User: My target is a RelE/ParE family toxin of a type II toxin-antitoxin system from Coriobacteriaceae: MARAPGAATHGAVSMWRWEIIEDAARDLGDIWDYVYSYSGDEGYADTPLDSLEKLFDTICRNPYAHAVYQFPRGYTPLHEYRSANYGRYKAFYRTDKEREVVLIYRVRHIVSDFTRAAL
The starting design is an 84-residue minibinder: DADSERINRAVARYFESEYRRIDSEYRRKAPRASPAARREIESLLAEMRRLYRNRRSSGLSPSENLWRLMEYLFELIVAHHESR

This is the structural model for those sequences.
């Protein structure tokens, strides 16, 4: 299981860092387990997590660049949530402007959706 | 066709796995949540069950059903987190 609470991008310009909530940490573990289940290869199973960490770093460089997530009727959130894509993966997050933190709420591997990822 | 049935089976597997996990976490956390938060989470869980139950009669493709379920699951995760 690959989880890095409090891990932050230490860039020359951007001071934002990312954090993952418990649900997102579980998502990362599930992705690793899923890839390992059909590959049998720990190194191969690590590859999606490496790609997702690069996505998280990219989000931190421009936290507001990605689409605002529109919730279906049934819940009115307290915060604005956004989504960002990397290959076949999607990360759902919100910003905490006061702390300059990107909070990663969910990460998904998309089995067969090339036209619906932003919804 | 064969692709549609494969996606429908993935939807069922995904729903059962994710729904069970979130419902279990809700049951553990419910005593600490406000009455308003509990009602909202229960409403979302009920709506998710309704969407799943009606998935074949909805007019949506198997991929669209999968995305609707993922949207509801994300909404439930957010509602759980904001209810703390």
């Amino acid at each position: 299981m690959a989880r890095a609470p409090g891990a932050a991008t230490h860039g020359a310009v951007s001071m934002w860092r990312w954090e993952i909530i418990e649900d997102a940490a579980r998502d990362l573990g599930d992705i690793w387990d899923y890839v390992y289940s059909y590959s049998g290869d720990e190194g191969y199973a690590d590859t999606p997590l490496d790609s997702l960490e690069k996505l998280f770093d990219t989000i931190c460089r421009n936290p507001y660049a990605h689409a605002v997530y529109q919730f279906p009727r049934g819940y009115t959130p307290l915060h604005e949530y956004r989504s960002a894509n990397y290959g076949r993966y999607k990360a759902f997050y919100r910003t905490d402007k006061e702390r300059e933190v990107v909070l990663i709420y969910r990460v998904r591997h998309i089995v067969s959706d090339f036209t619906r990822a932003a919804l | 066709d064969a692709d549609s049935e494969r996606i429908n089976r993935a939807v069922a597997r995904y729903f059962e796995s994710e729904y069970r996990r979130i419902d279990s976490e809700y049951r553990r956390k419910a005593p600490r949540a406000s009455p308003a938060a509990r009602r909202e989470i229960e409403s979302l869980l009920a709506e998710m069950r309704r969407l799943y139950r009606n998935r074949r009669s909805s007019g949506l493709s198997p991929s669209e059903n999968l995305w609707r379920l993922m949207e509801y699951l994300f909404e439930l995760i957010v509602a759980h987190h904001e209810s703390r």
How does it sit?

Expert: Mostly on its third helix. Binder F74 nestles among target Y69, F71, Y81 and F92, with V78 alongside, while binder E82 hydrogen-bonds to a target loop. From the first helix, E18 and R21 form salt bridges with target R106 and D23. All structures and binding changes here come from computer prediction, with nothing measured experimentally.

User: What happens with E75Y and E82Y together?

Expert: Computed binding goes down. In the third helix, E75 lies against target F71 and Y75, and E82 hydrogen-bonds to target Y75 and Y81. The double tyrosine candidate has no reliable placement, and neither substitution can be blamed individually.

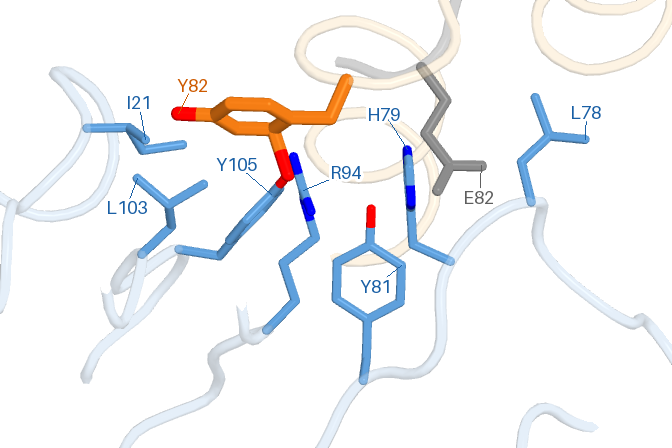
E82Y near target L78, H79 and Y81, with the old side chain gray, the new one orange and target residues blue. Here and below, any dashes link polar atoms that lie close in one sampled model; only those that persist from model to model count as bonds in the text.

User: And V78W?

Expert: Predicted binding is about the same, so the parent sequence stays. Valine touches target F71 and Y81; tryptophan also reaches Y69, F92 and R106, but the binder sits differently. Touching more residues brings no evident gain.

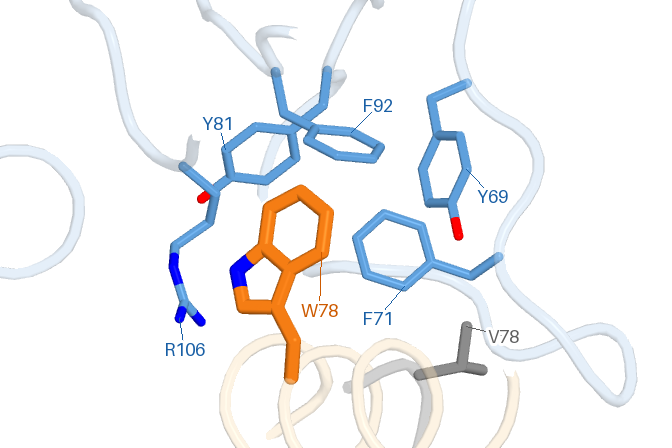
V78W among target Y69, F71, Y81, F92 and R106, with the old binder overlaid on the new pose.

User: What about E82R?

Expert: The modelled interaction gets much weaker. Glutamate hydrogen-bonds to two target tyrosines and the backbone of target L78 and H79. Arginine donates hydrogen bonds where glutamate accepts them, which may explain why no dependable pose emerges.

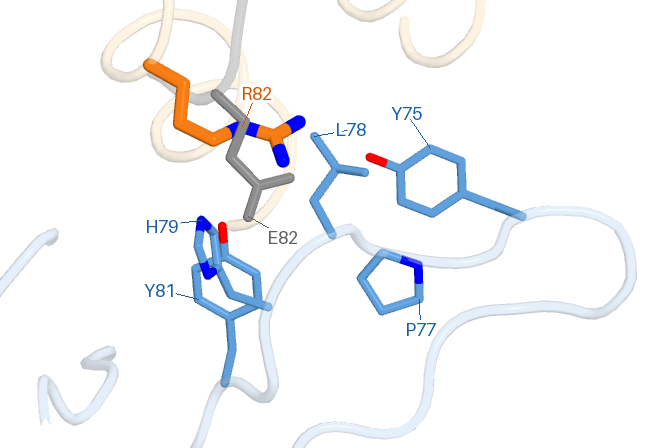
E82R beside target Y75, L78, H79 and Y81.

User: How do R21K and E82M fare?

Expert: The pair underperforms in silico. Lysine keeps the charge that binder R21 offers target D23, while methionine lacks E82's carboxylate. The pose becomes uncertain, and this candidate cannot separate their effects.

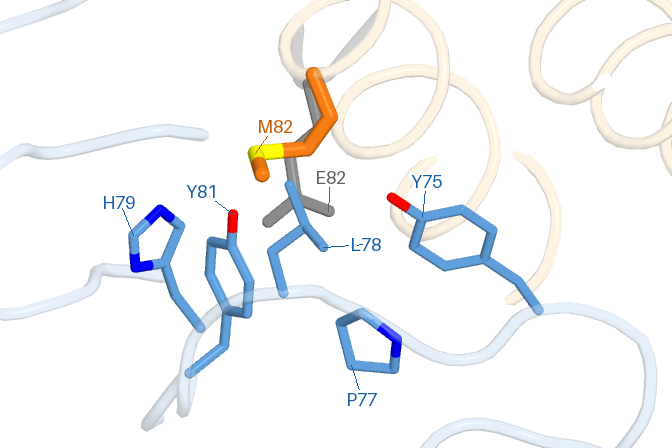
E82M overlaid on the earlier pose, near target Y75, H79 and Y81.

User: What does Y72I do?

Expert: It is predicted to bind more weakly, with no trustworthy pose. Binder Y72 rests on target P72. Aromatic rings stack well against proline, and branched isoleucine probably makes a poorer partner.

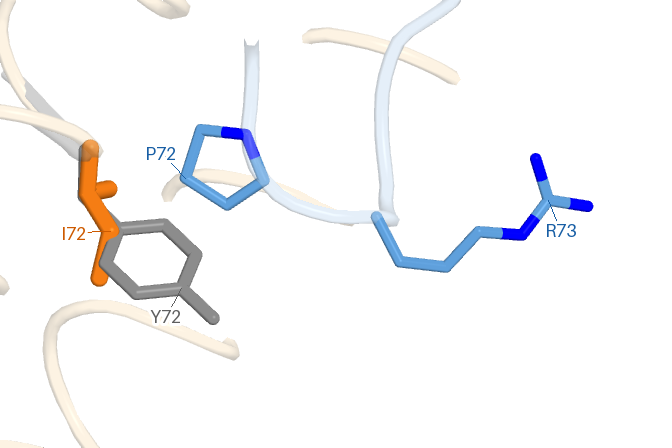
Y72I overlaid on the earlier pose, beside target P72 and R73.

User: And E82M alone?

Expert: Computed binding drops, and the placement is unreliable. This substitution therefore suffices for a loss without R21K. Methionine has roughly glutamate's reach but presumably cannot replace its hydrogen bonds.

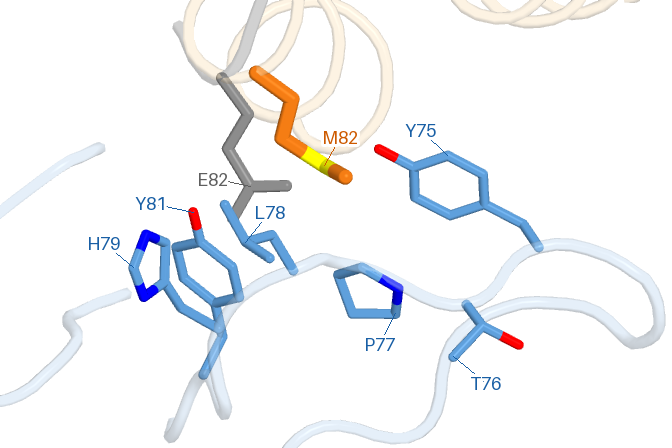
E82M near target Y75, P77, L78, H79 and Y81.

User: What about E82S?

Expert: This is expected to be a far weaker binder, without a settled pose. Serine is polar but short and uncharged. Taken together, the substitutions here suggest the target loop needs both glutamate's length and its carboxylate.

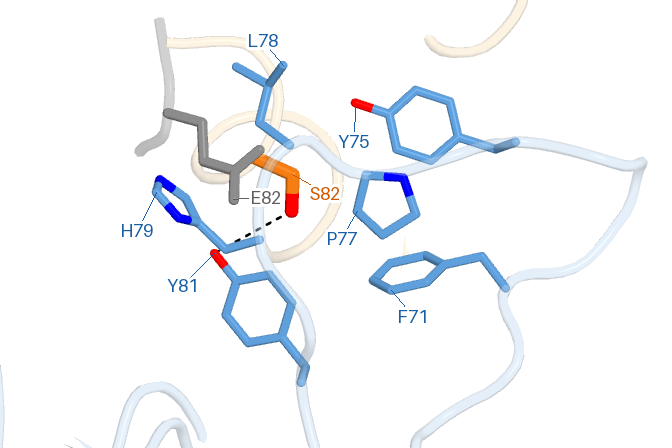
E82S near target Y75, L78, H79 and Y81.

User: How about E18R with F74Y?

Expert: Computed binding falls sharply, and no convincing pose remains. E18R reverses a charge paired with target R106, though also close to target D27 and D30. F74Y puts a hydroxyl into the aromatic cluster. Either could be responsible.

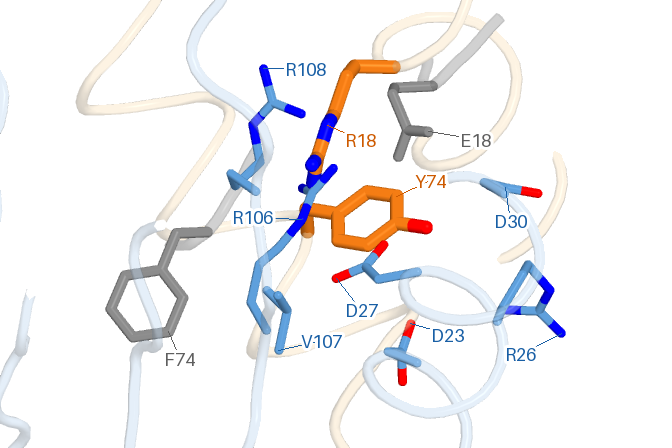
F74Y and E18R overlaid on the earlier pose, with target D27, D30, R106 and R108.

User: What comes of E64W?

Expert: The modelled interaction weakens. Binder E64, early in the third helix, has no consistent target contact, and the tryptophan version cannot be placed reliably. The contacts don't explain this loss.

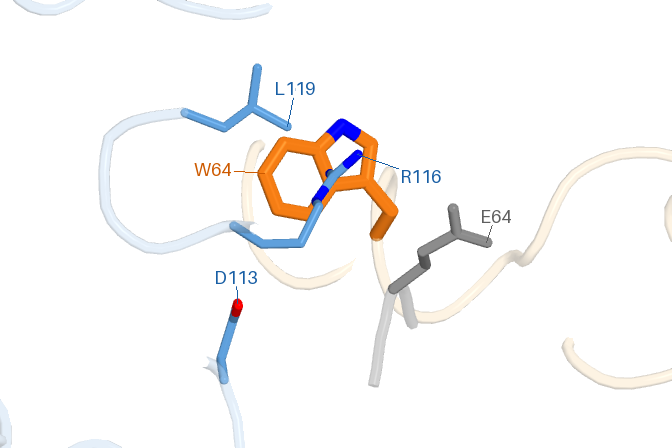
E64W overlaid on the earlier pose, near target D113, R116 and L119.

User: And V78L?

Expert: It underperforms in silico, with an uncertain pose. Leucine's shape may suit target F71 and Y81 less well than valine's. Size alone is an unlikely reason, since tryptophan is tolerated in a different pose.

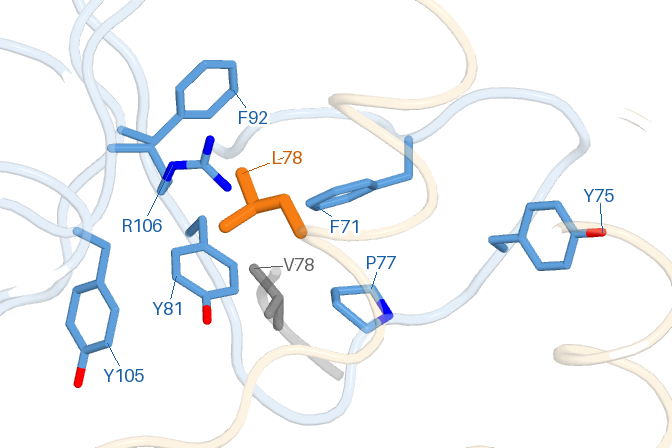
V78L near target F71, Y81 and F92.

User: What does A79V do?

Expert: Computed binding goes up, making this the parent sequence. In the third helix, alanine only grazes target Y75, whereas valine packs against it, plausibly covering more of the ring with nonpolar surface. Binder W67 also gains contact with target R108.

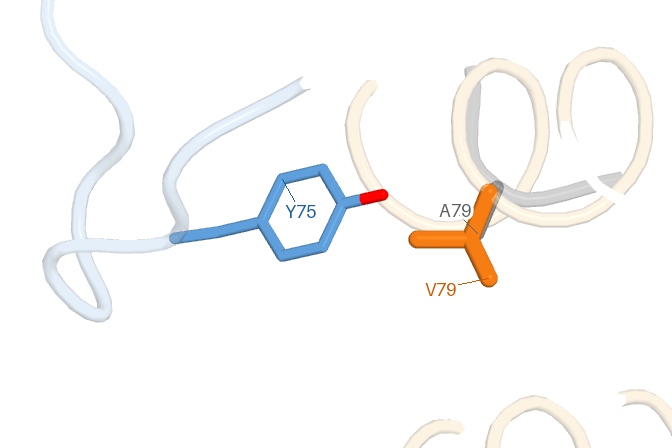
A79V beside target Y75.

User: How about adding E71D and L73D?

Expert: The candidate is predicted to bind more tightly, so both join the parent sequence. Both third-helix positions previously just brush the target. Now D71 lies against target Y69, and D73 forms salt bridges with target R106 and R108. Binder E18 also pairs with R108, while W67 loses it. Matching those arginines with an acid is a plausible explanation, but neither substitution is tested alone.

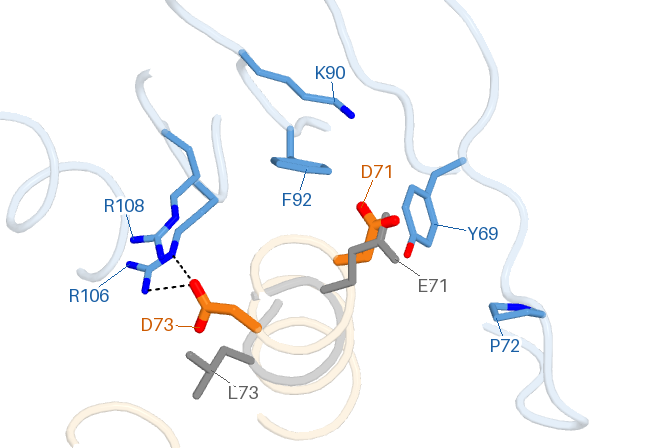
E71D and L73D near target Y69, R106 and R108.

User: And I77T?

Expert: The modelled interaction gets stronger, and T77 is carried forward. Like isoleucine, threonine packs against target D23 and R106, but it adds a hydrogen bond to R106; its hydroxyl likely suits these charged neighbours. Elsewhere, binder E25 pairs with target R26 and F74 reaches R106, while target R108 regains W67 and loses E18.

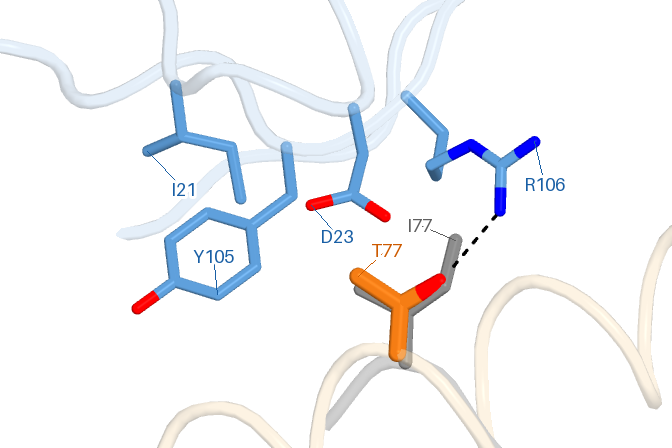
I77T beside target D23 and R106.

User: What about E40N?

Expert: Computed binding holds steady, and the parent sequence is retained. Either side chain at this second-helix position rests against target Y75. Salt bridges from binder E25 to target R26 and binder E47 to target R73 disappear at little apparent cost.

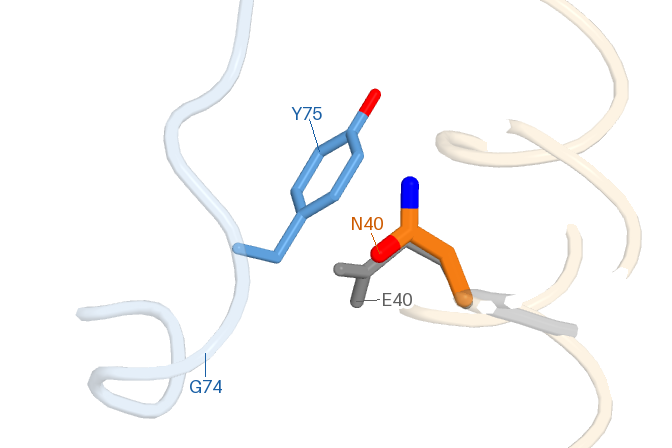
E40N beside target G74 and Y75.

User: And S43R with Y52F?

Expert: The pair performs about as well as the parent sequence in silico and is not adopted. Neither second-helix position has a steady target contact beforehand. Afterwards R43 merely skims target R73 and Y75, and F52 remains uninvolved.

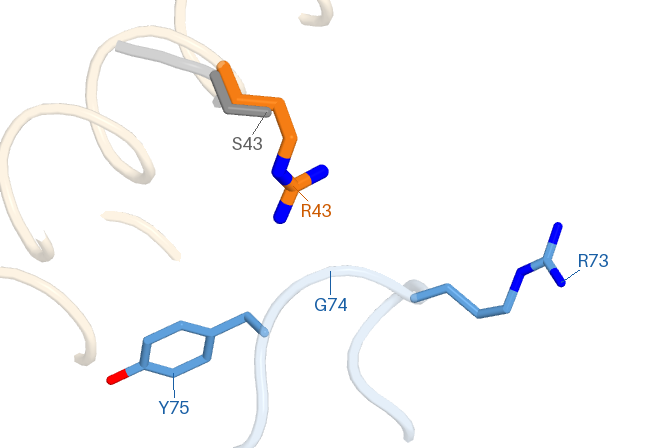
S43R near target R73, G74 and Y75.

User: What does V78T do?

Expert: It is expected to be a weaker binder. Threonine keeps valine's contacts with target F71 and Y81, though binder W67 loses target R108. With the shape nearly unchanged, the likely cost is a hydroxyl against aromatic rings.

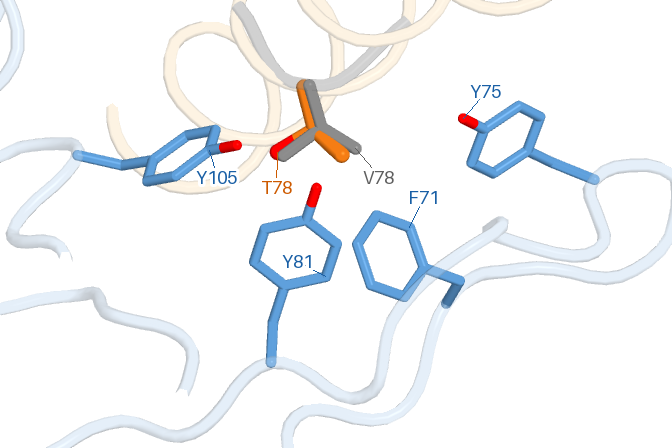
V78T beside target F71 and Y81.

User: How about E40N with L66D?

Expert: Computed binding declines. Binder L66, in the third helix, packs against target V111; aspartate instead hydrogen-bonds to target S112 and the neighbouring backbone. The pose shifts, N40 nearly leaves target Y75, and binder I7 and Y14 lose target T115 and F114. Since E40N alone is neutral, losing the hydrophobic leucine is the likelier cause.

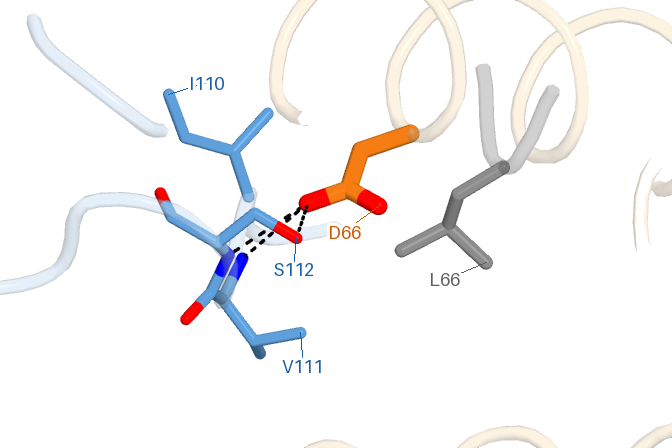
L66D near target I110, V111 and S112.

User: And S34P?

Expert: Predicted binding is essentially unchanged, so serine stays. Neither residue at this binder loop position makes steady target contact. The bridge between binder E47 and target R73 is lost, again with little effect.

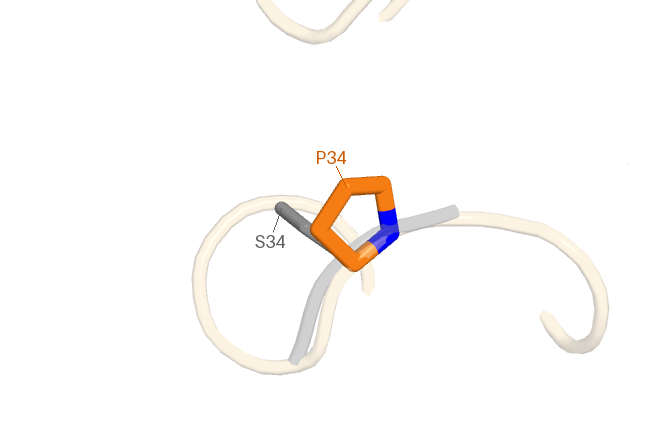
S34P, with no target residue close enough to be drawn.

User: What about E40Q?

Expert: The modelled interaction stays about as strong, and the substitution is not kept. Glutamine preserves the contact with target Y75 and adds a hydrogen bond to the target G74 backbone, while binder E47 and W67 lose target R73 and R108. Charge at position 40 seems dispensable.

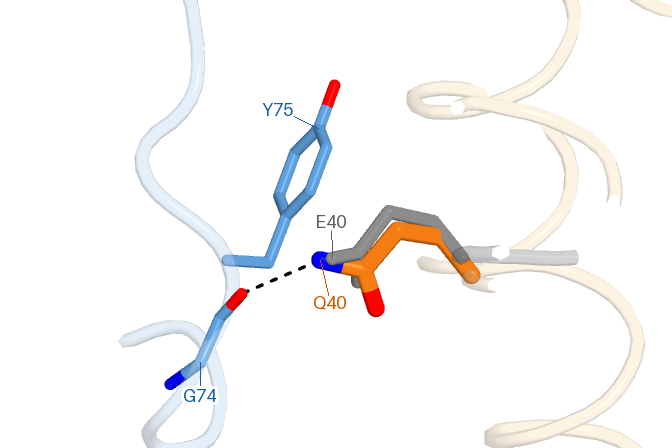
E40Q beside target G74 and Y75.

User: Which design is best overall?

Expert: The one carrying E71D, L73D, I77T and A79V: DADSERINRAVARYFESEYRRIDSEYRRKAPRASPAARREIESLLAEMRRLYRNRRSSGLSPSENLWRLMDYDFELTVVHHESR
It is predicted to bind much more tightly than the starting design, with a confidently modelled interface.

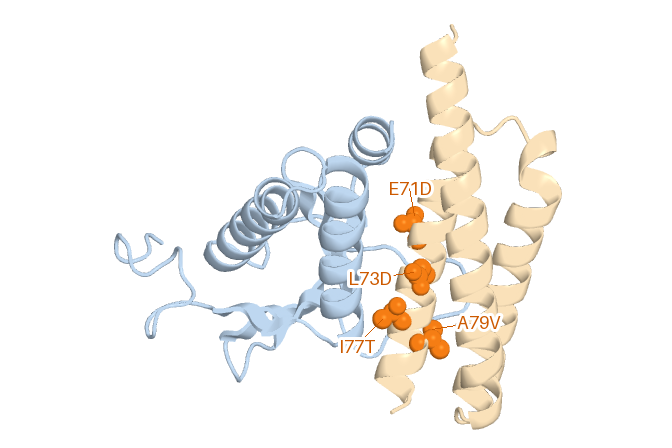
The final complex, with the target pale blue, the binder pale orange and the substituted side chains as orange spheres.

User: So what does this target want from a binder?

Expert: The predictions favor a third helix that matches each patch's chemistry. Nonpolar residues suit the aromatic surface: binder V78 against target F71 and Y81, V79 against target Y75, and probably F74 at the centre. Binder Y72 is best left aromatic, and L66 probably hydrophobic, facing target V111.

The charged patch favors polar partners: binder T77 at target R106 and, with credit possibly shared with D71, D73 at target R106 and R108. Binder E82 should stay glutamate, since every candidate replacing it has lower computed binding.

Other things to avoid are leucine or threonine at binder position 78, tryptophan at 64, and E18R combined with F74Y. The substitutions tried at 34, 40, 43 and 52 offer no predicted gain.